# Shaping a minibinder for 7,8-dihydroneopterin aldolase

A proline, the second of two in a row, sits in a loop of 7,8-dihydroneopterin aldolase from Flavobacteriaceae. With a nearby helix and a few strand residues, that loop forms the site for a 90-residue minibinder, which faces it with helices 2 and 4. All structures and effects described here are computed predictions, untested by experiment.

Target sequence: MGKIILKNVRCYSFHGCLKEESIVGSDYLVNLKVWGDLKKSASSDELADTIDYVLLNHIIKTEMSKPSKLLETVAQRINEKIFQKEPRVTKSVVTITKVCPPINGDVEGVSVKLKKKRDSKF

Starting binder sequence: SSPLAERTKREIREKIEKAEREGKPYLAWYYALALIVKAYRESGSRRMARELVRLTRRELEKKLRETGNPDFKYSLKQFKYHPERALENQ

This is the structural model for those sequences.
């Protein structure tokens, strides 16, 4: 069991409940951890045998470009797309941080973190 | 361009006053920035948008001096970071 990590993927996106958020936008940082068996690719040195982090980055960028009111909605979409497109992933944890959010307080960021595990029952 | 800039300046001052009346001076910068982005989209003028950013900063500084309200200090802090990012991403 191995892990692939994408650290602080930078996105400029227009999520949020305030109507001004759809006009102004915000900086976001997306952190992703995915788990899967990397033994085969470590032995074969074949790209086809591994979990492709270029694909993971593309999924993040694409889903973050689709505005939503809630960050957990986007986080759920990212996890679902990862599981759909990469069957080798057994667990995925996504954290979305809105940087310098327009809220009451001097807050550096607000984060939502969602975990998904592949369920063998389905 | 000039009439749009003058209208937007009036709107910015009004929004800052409104945010204060509603007990939300910490959002004054954000309401102003939304107006600046709209003016930028309408005009295509980065120079006018930056002029409006400078005006907004001066108005928030004035409010901080006049009231001593730390929520305007917060608005100024946010307004140091956000305008360039928003304008870059239009």
């Amino acid at each position: 069991m191995g892990k692939i990590i994408l650290k602080n993927v930078r996105c400029y996106s227009f999520h949020g409940c305030l109507k001004e958020e759809s006009i102004v936008g915000s900086d976001y940082l997306v952190n992703l951890k995915v788990w899967g068996d990397l033994k085969k690719s470590a032995s074969s040195d074949e790209l086809a045998d591994t979990i492709d982090y270029v694909l993971l980055n593309h999924i993040i960028k694409t889903e973050m470009s689709k505005p939503s009111k809630l960050l957990e909605t986007v986080a759920q979409r990212i996890n679902e797309k990862i599981f759909q497109k990469e069957p080798r992933v057994t667990k995925s944890v996504v954290t979305i941080t809105k940087v310098c959010p327009p809220i009451n307080g001097d807050v550096e960021g607000v984060s939502v973190k969602l975990k998904k595990k592949r369920d063998s029952k389905f | 361009s000039s009439p749009l800039a003058e209208r937007t300046k009036r709107e910015i001052r009004e929004k800052i006053e409104k945010a204060e009346r509603e007990g939300k001076p910490y959002l004054a910068w954000y309401y102003a920035l939304a107006l600046i982005v709209k003016a930028y989209r309408e005009s295509g003028s980065r120079r006018m948008a930056r002029e409006l950013v400078r005006l907004t900063r001066r108005e928030l500084e004035k409010k901080l001096r006049e009231t001593g309200n730390p929520d305007f200090k917060y608005s100024l802090k946010q307004f140091k970071y956000h305008p360039e990012r928003a304008l870059e991403n239009q």

Each variant makes one substitution in the baseline, the best binder so far, and is compared with it.

## The target's helix and the loop edge

What does A34Y do? The binder's A34, on helix 2, rests against E20 and I23 in the target's helix.

Result: The substitution is predicted to be tolerated, and the baseline stays. Tyrosine meets the same residues, while small gains and losses of contact elsewhere appear to cancel.

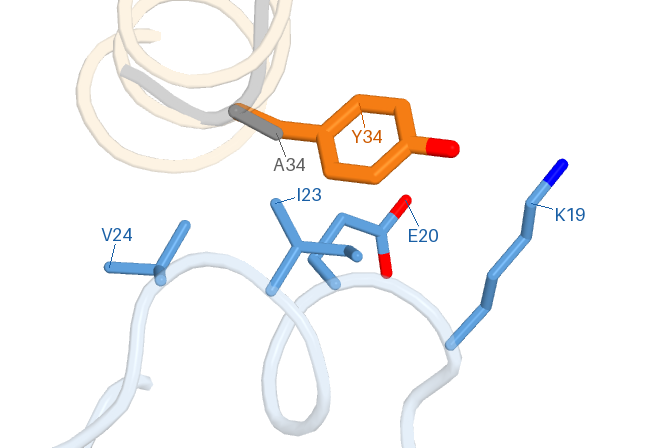
A34Y beside target K19, E20, I23 and V24, with the old side chain gray, the new one orange and target residues blue. Only one of the repeated predictions is pictured each time, with dashes for its possible hydrogen bonds; the text follows the consensus of the predictions, so the two can differ.

How does D71Q fare? The binder's D71, on helix 4, has no steady contact with the target.

Result: This variant is predicted to bind better and becomes the baseline. Q71 and binder Y74 now lie against target N104, and binder Y30 gains a hydrogen bond to target S26, although Y74 loses its bond to the target's G105 backbone. A longer, neutral side chain probably reaches this loop more easily.

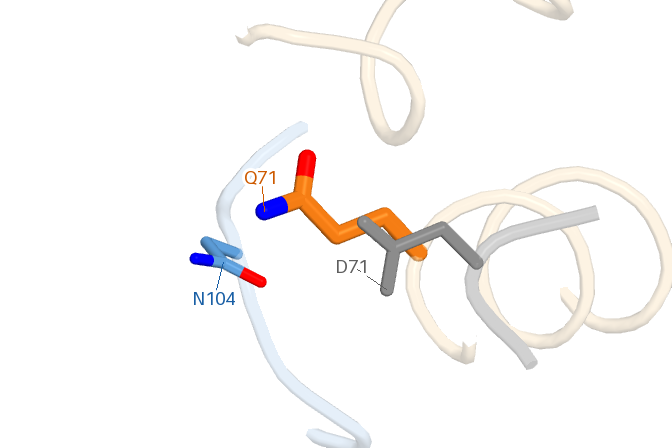
D71Q beside target N104.

What happens with A34V? It puts a branched side chain where alanine touches target E20 and I23.

Result: The predicted effect is neutral, so alanine stays. Valine keeps both contacts, and a few losses elsewhere, including binder V37 against target I23, carry no evident cost.

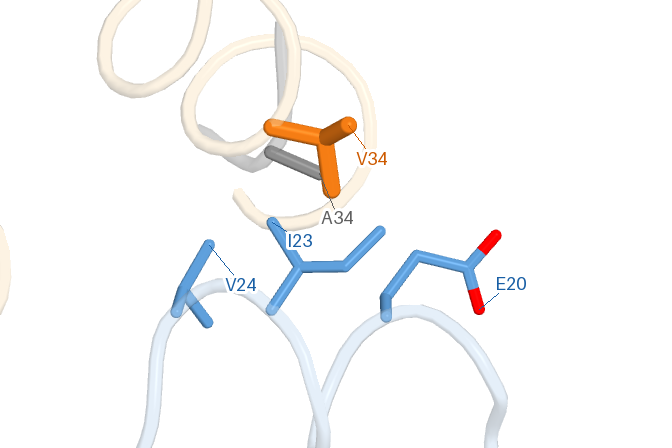
A34V with target E20, I23 and V24.

What follows from Y31N? The ring of binder Y31 leans on target E20.

Result: Predicted binding is about the same, and the baseline is unchanged. Asparagine only grazes E20, and binder Y30 loses its bond to target S26, suggesting that neither contact contributes much.

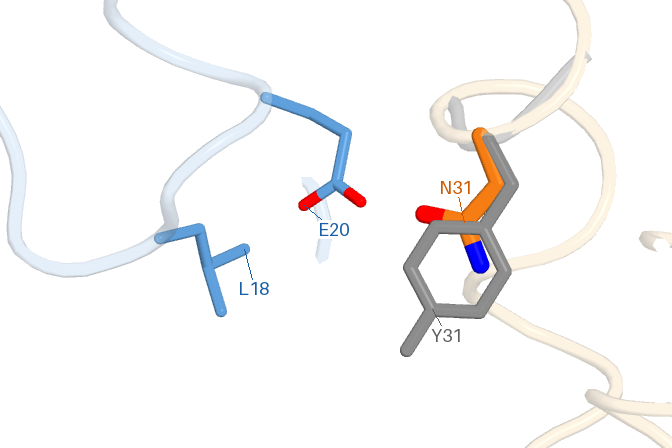
Y31N near target L18 and E20.

## Around the target's Y12, V24 and C100

How does A86L compare? Binder A86, on helix 4, makes only glancing contact with target Y12 and V24.

Result: The variant underperforms in silico and is set aside. Leucine engages those residues no better, while binder R85 loses contact with target Y12, and binder Y74 with target N104. The added bulk may nudge helix 4 out of place.

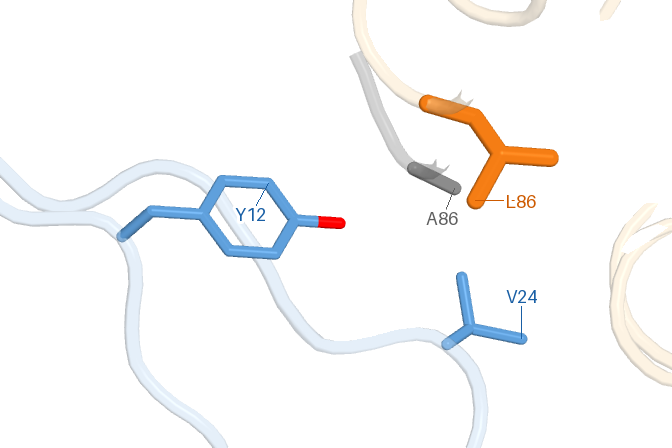
A86L with target Y12 and V24.

What does Q78N change? Binder Q78 sits against target C100, and asparagine offers the same amide on a shorter stem.

Result: The predicted effect is positive, and Q78N joins D71Q in the baseline. N78 hydrogen-bonds to the backbone of target P101, and binder Y81 gains contact with target V99, though the bond from binder Y30 to target S26 goes. The shorter reach seems to line the amide up with the loop's backbone.

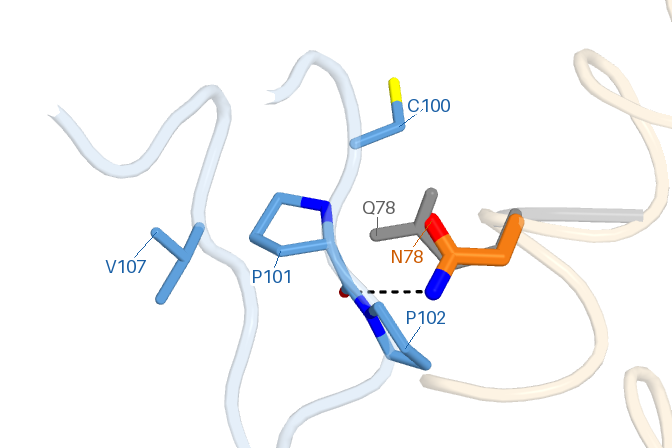
Q78N among target C100, P101, P102 and V107.

Does N89H matter? Binder N89, near the end of the chain, touches target Y12.

Result: Histidine is predicted to be tolerated, but is not carried forward. It also touches Y12, and binder N78 picks up contact with target C100. One polar side chain apparently stands in for another.

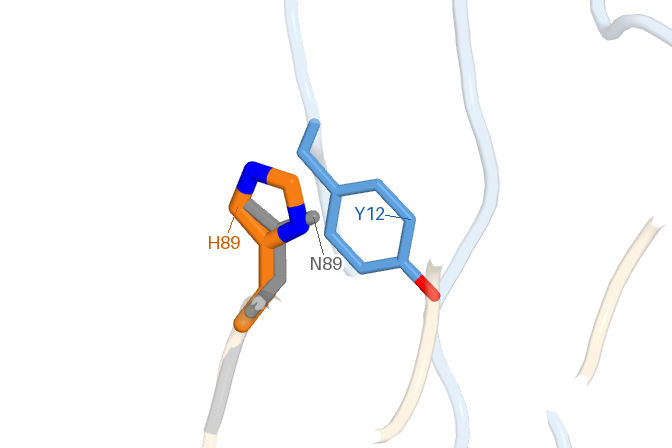
N89H beside target Y12.

What about A86I? The binder's alanine, which only brushes target Y12 and V24, gives way to a side chain branched near the backbone.

Result: A86I is predicted to weaken binding and is dropped. Isoleucine does reach V24, but hydrogen bonds from binder N78 and Y81 to target P101 and D27, respectively, disappear. As with leucine, bulk here seems to disturb the rest of helix 4.

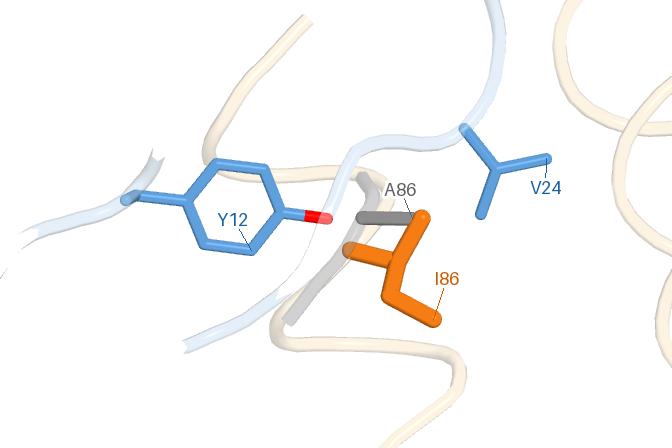
A86I with target Y12 and V24.

Where does A34T land? Threonine brings a hydroxyl to the spot where the binder's alanine meets target E20 and I23.

Result: It performs on a par with the baseline in silico and is not kept. The contacts are unchanged. With tyrosine and valine also tolerated, this position appears fairly indifferent to size and polarity.

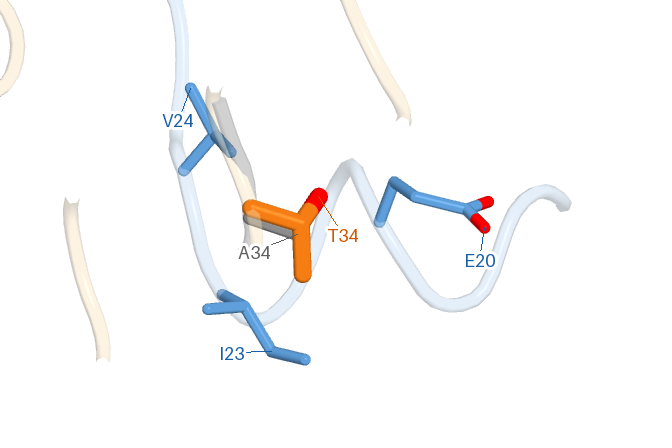
A34T near target E20, I23 and V24.

How does N89L play out? A purely hydrocarbon side chain replaces the binder's amide against target Y12.

Result: The variant is predicted to bind worse, so asparagine remains. Leucine still touches Y12, but binder Y30 and Y81 lose contact with target L18 and V99, respectively. Since histidine is tolerated, this position may prefer polarity, though the local contacts do not explain the drop.

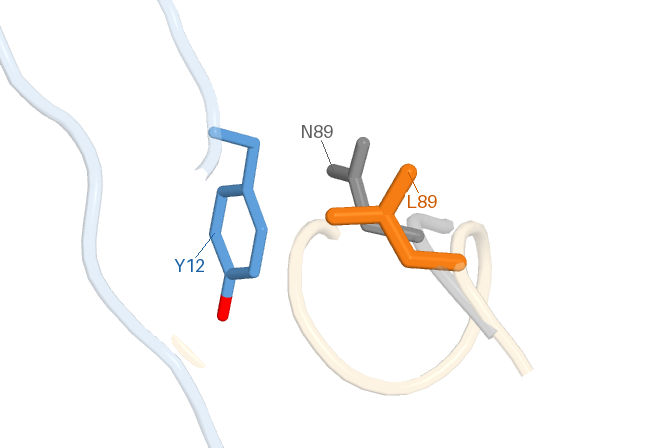
N89L beside target Y12.

## Between the proline loop and the helix

What is the effect of L27V? Binder L27 lies against target P102, the second proline of the pair.

Result: Predicted binding hardly moves, and leucine stays. Valine only skims target L18 and P102. Binder H82 gains contacts with target G25 and S26 while binder Y81 loses target D27 and V99, perhaps an even trade.

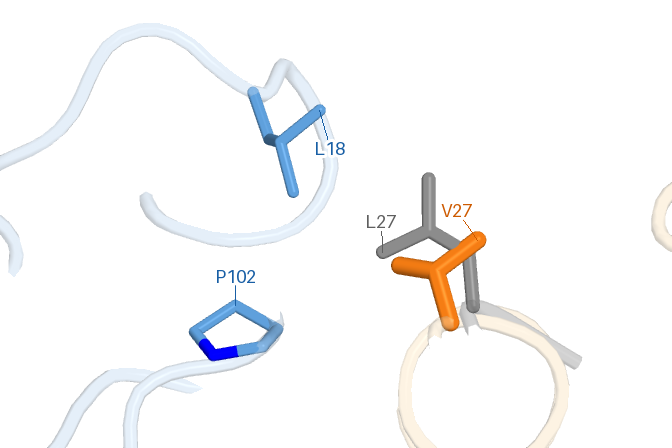
L27V with target L18 and P102.

What comes of H82R? Binder H82 touches target C100 and hydrogen-bonds to its backbone.

Result: The predicted effect is neutral, and the baseline stands. Arginine keeps those contacts and adds bonds to target S26 and the G25 backbone, but binder N78 and Y81 lose their own hydrogen bonds. The new bonds seem merely to replace the old.

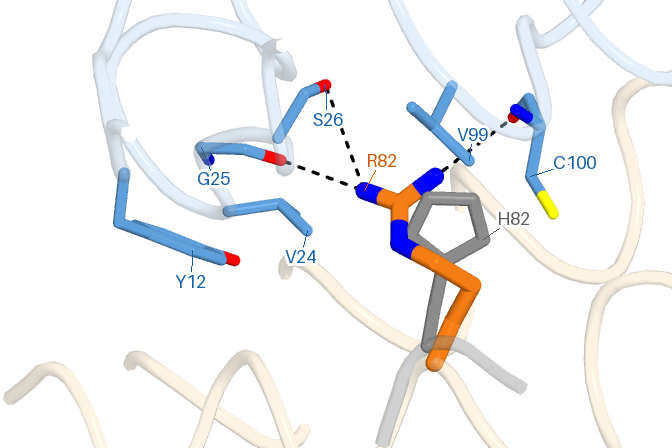
H82R among target Y12, V24, G25, S26, V99 and C100.

How does the interface respond to L33K? The binder's L33 sits against target V24.

Result: The substitution is predicted to be severely damaging and is discarded. Lysine still reaches V24, but binder N78 and Y81 lose their bonds to target P101 and D27. A charge beside a nonpolar valine is probably costly, because it gives up water without finding a partner.

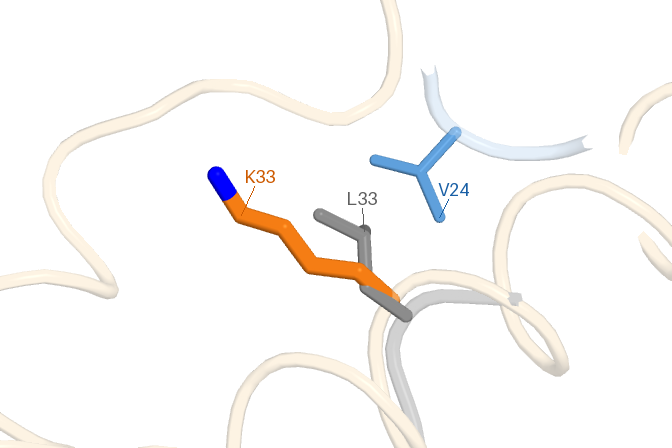
L33K beside target V24.

And V37W? Binder V37, one helical turn further along, touches target I23.

Result: This variant underperforms by a wide margin in silico, so valine stays. Tryptophan lands on target V24 instead of I23, and several contacts appear elsewhere, including binder L27 with target L18. The contacts alone do not explain the loss, but the ring may be too large for the space.

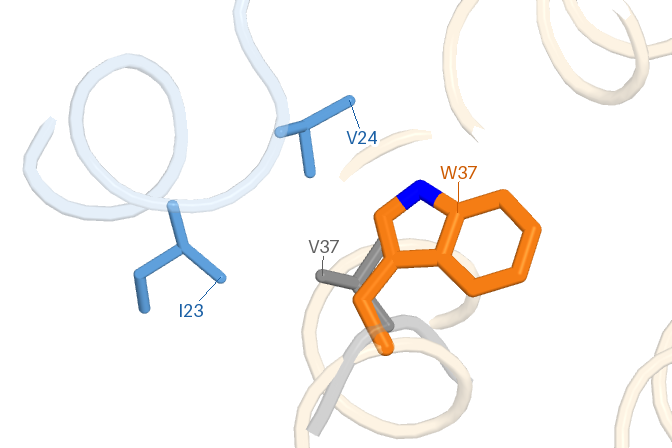
V37W with target I23 and V24.

What does Y30L do? Binder Y30 spans the target's helix and loops, touching L18, E20, E21, V24 and P102.

Result: Y30L is predicted to strengthen binding and enters the baseline alongside D71Q and Q78N. Leucine keeps all those partners except E21, while binder L27 gains target L18 and binder N78 gains target C100. A compact nonpolar side chain likely fits better among leucine, valine and proline.

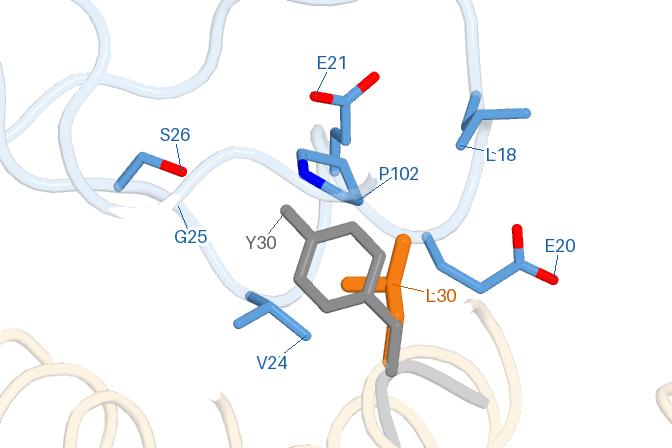
Y30L amid target L18, E20, E21, V24, G25, S26 and P102.

How does W29V fare? The ring of binder W29 rests on target P102.

Result: The predicted effect is negative, and tryptophan is retained. Valine makes no lasting target contact, and binder L27 loses target L18, despite small gains elsewhere. Aromatic rings pair well with proline, and valine is probably too short to take over that role.

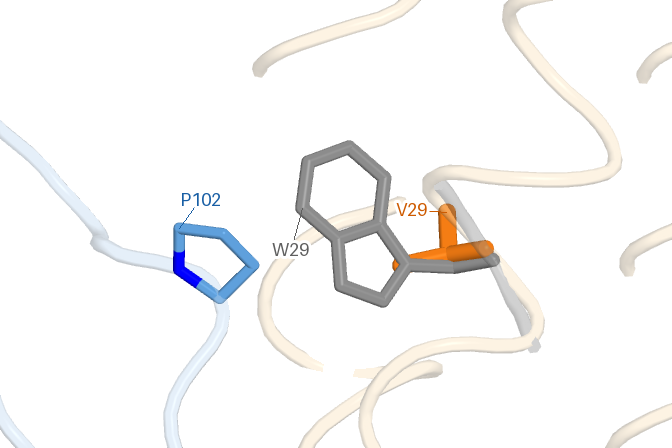
W29V beside target P102.

## Along helix 2 and out to the binder's tail

What happens with K38F? Binder K38 lies against target I23.

Result: The variant is predicted to bind worse and is left behind. Phenylalanine still meets I23, but binder N78 loses its bond to target P101, and binder H82 lets go of target C100. The rigid ring may shift how the binder sits, at the expense of helix 4.

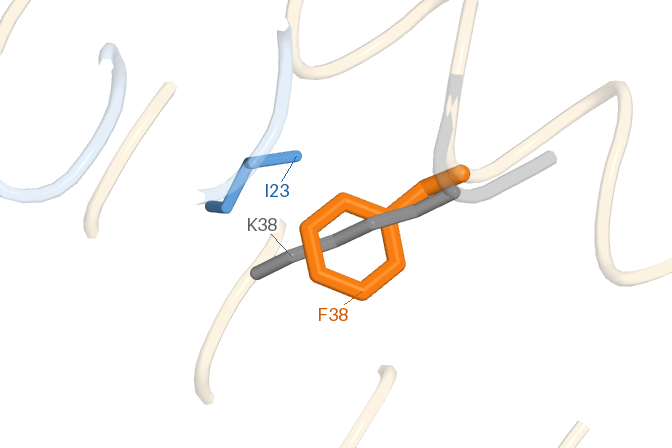
K38F beside target I23.

What does L30R change? Binder L30 nestles among target L18, E20, V24 and P102.

Result: L30R is predicted to weaken binding sharply, so leucine stays. Arginine hydrogen-bonds to the target's C100 backbone but keeps only P102 of the former partners. Binder W29 loses P102, and binder N78 and Y81 lose their hydrogen bonds. Contacts gained elsewhere apparently cannot pay for a long, charged side chain in a largely nonpolar patch.

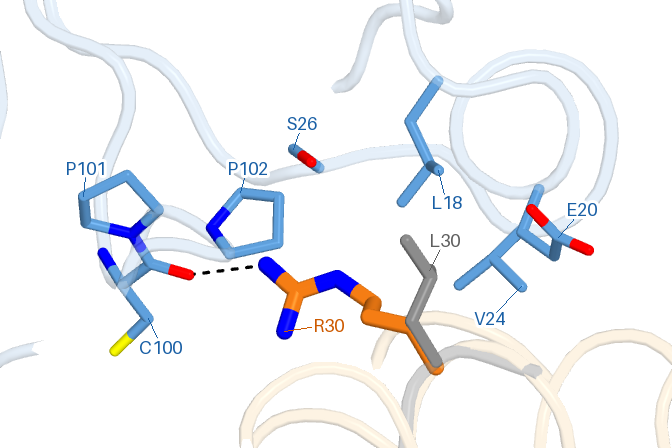
L30R amid target L18, E20, V24, S26, C100, P101 and P102.

How does N89H behave now that the baseline carries Y30L? Binder N89 still touches target Y12.

Result: It is again predicted to be tolerated, and the baseline holds. Histidine keeps the Y12 contact with no change elsewhere, consistent with either polar residue serving here.

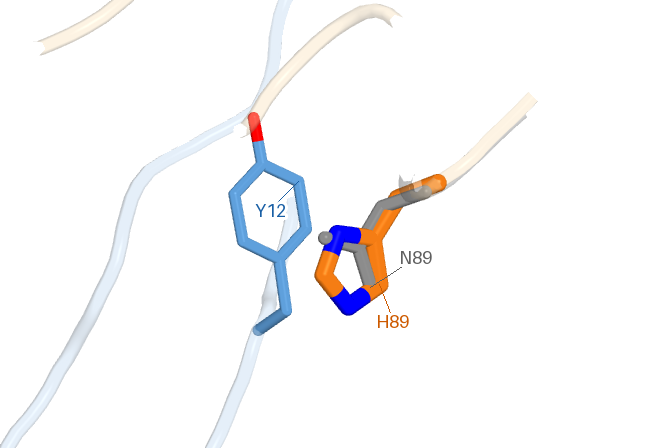
N89H next to target Y12.

## The whole interface

The best design is Y30L+D71Q+Q78N. It far outperforms the starting binder in silico, and its interface is predicted with confidence.

Final binder sequence: SSPLAERTKREIREKIEKAEREGKPYLAWLYALALIVKAYRESGSRRMARELVRLTRRELEKKLRETGNPQFKYSLKNFKYHPERALENQ

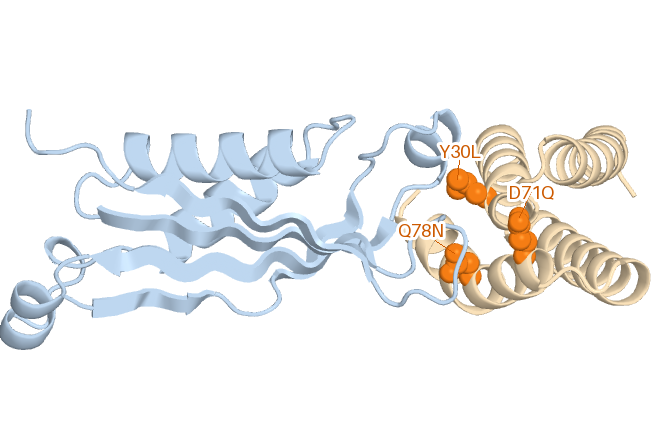
The whole final complex, with the target pale blue, the binder pale orange and the side chains of Y30L+D71Q+Q78N as orange spheres.

On the binder's helix 2, the predictions favor a nonpolar face fitted to target L18, I23, V24 and P102. That means leucine at 30 and 33, a compact valine at 37 and a large aromatic ring at 29 against the proline. Position 34 accepts varied side chains, and 27 and 31 tolerate smaller ones.

On helix 4, they favor polar side chains of suitable length: glutamine at 71 to reach target N104, and asparagine at 78 to bond with the target's P101 backbone. In the final model, binder H82 also bonds to the target's C100 backbone, binder Y81 and R85 engage target D27, and binder K77 forms a salt bridge with target D106, although of these only H82 is varied.

The predictions argue against positive charge at binder positions 30 and 33, bulk at 37 and 86, valine at 29, phenylalanine at 38 and leucine at 89. A new contact is best weighed against what it displaces across the rest of the interface.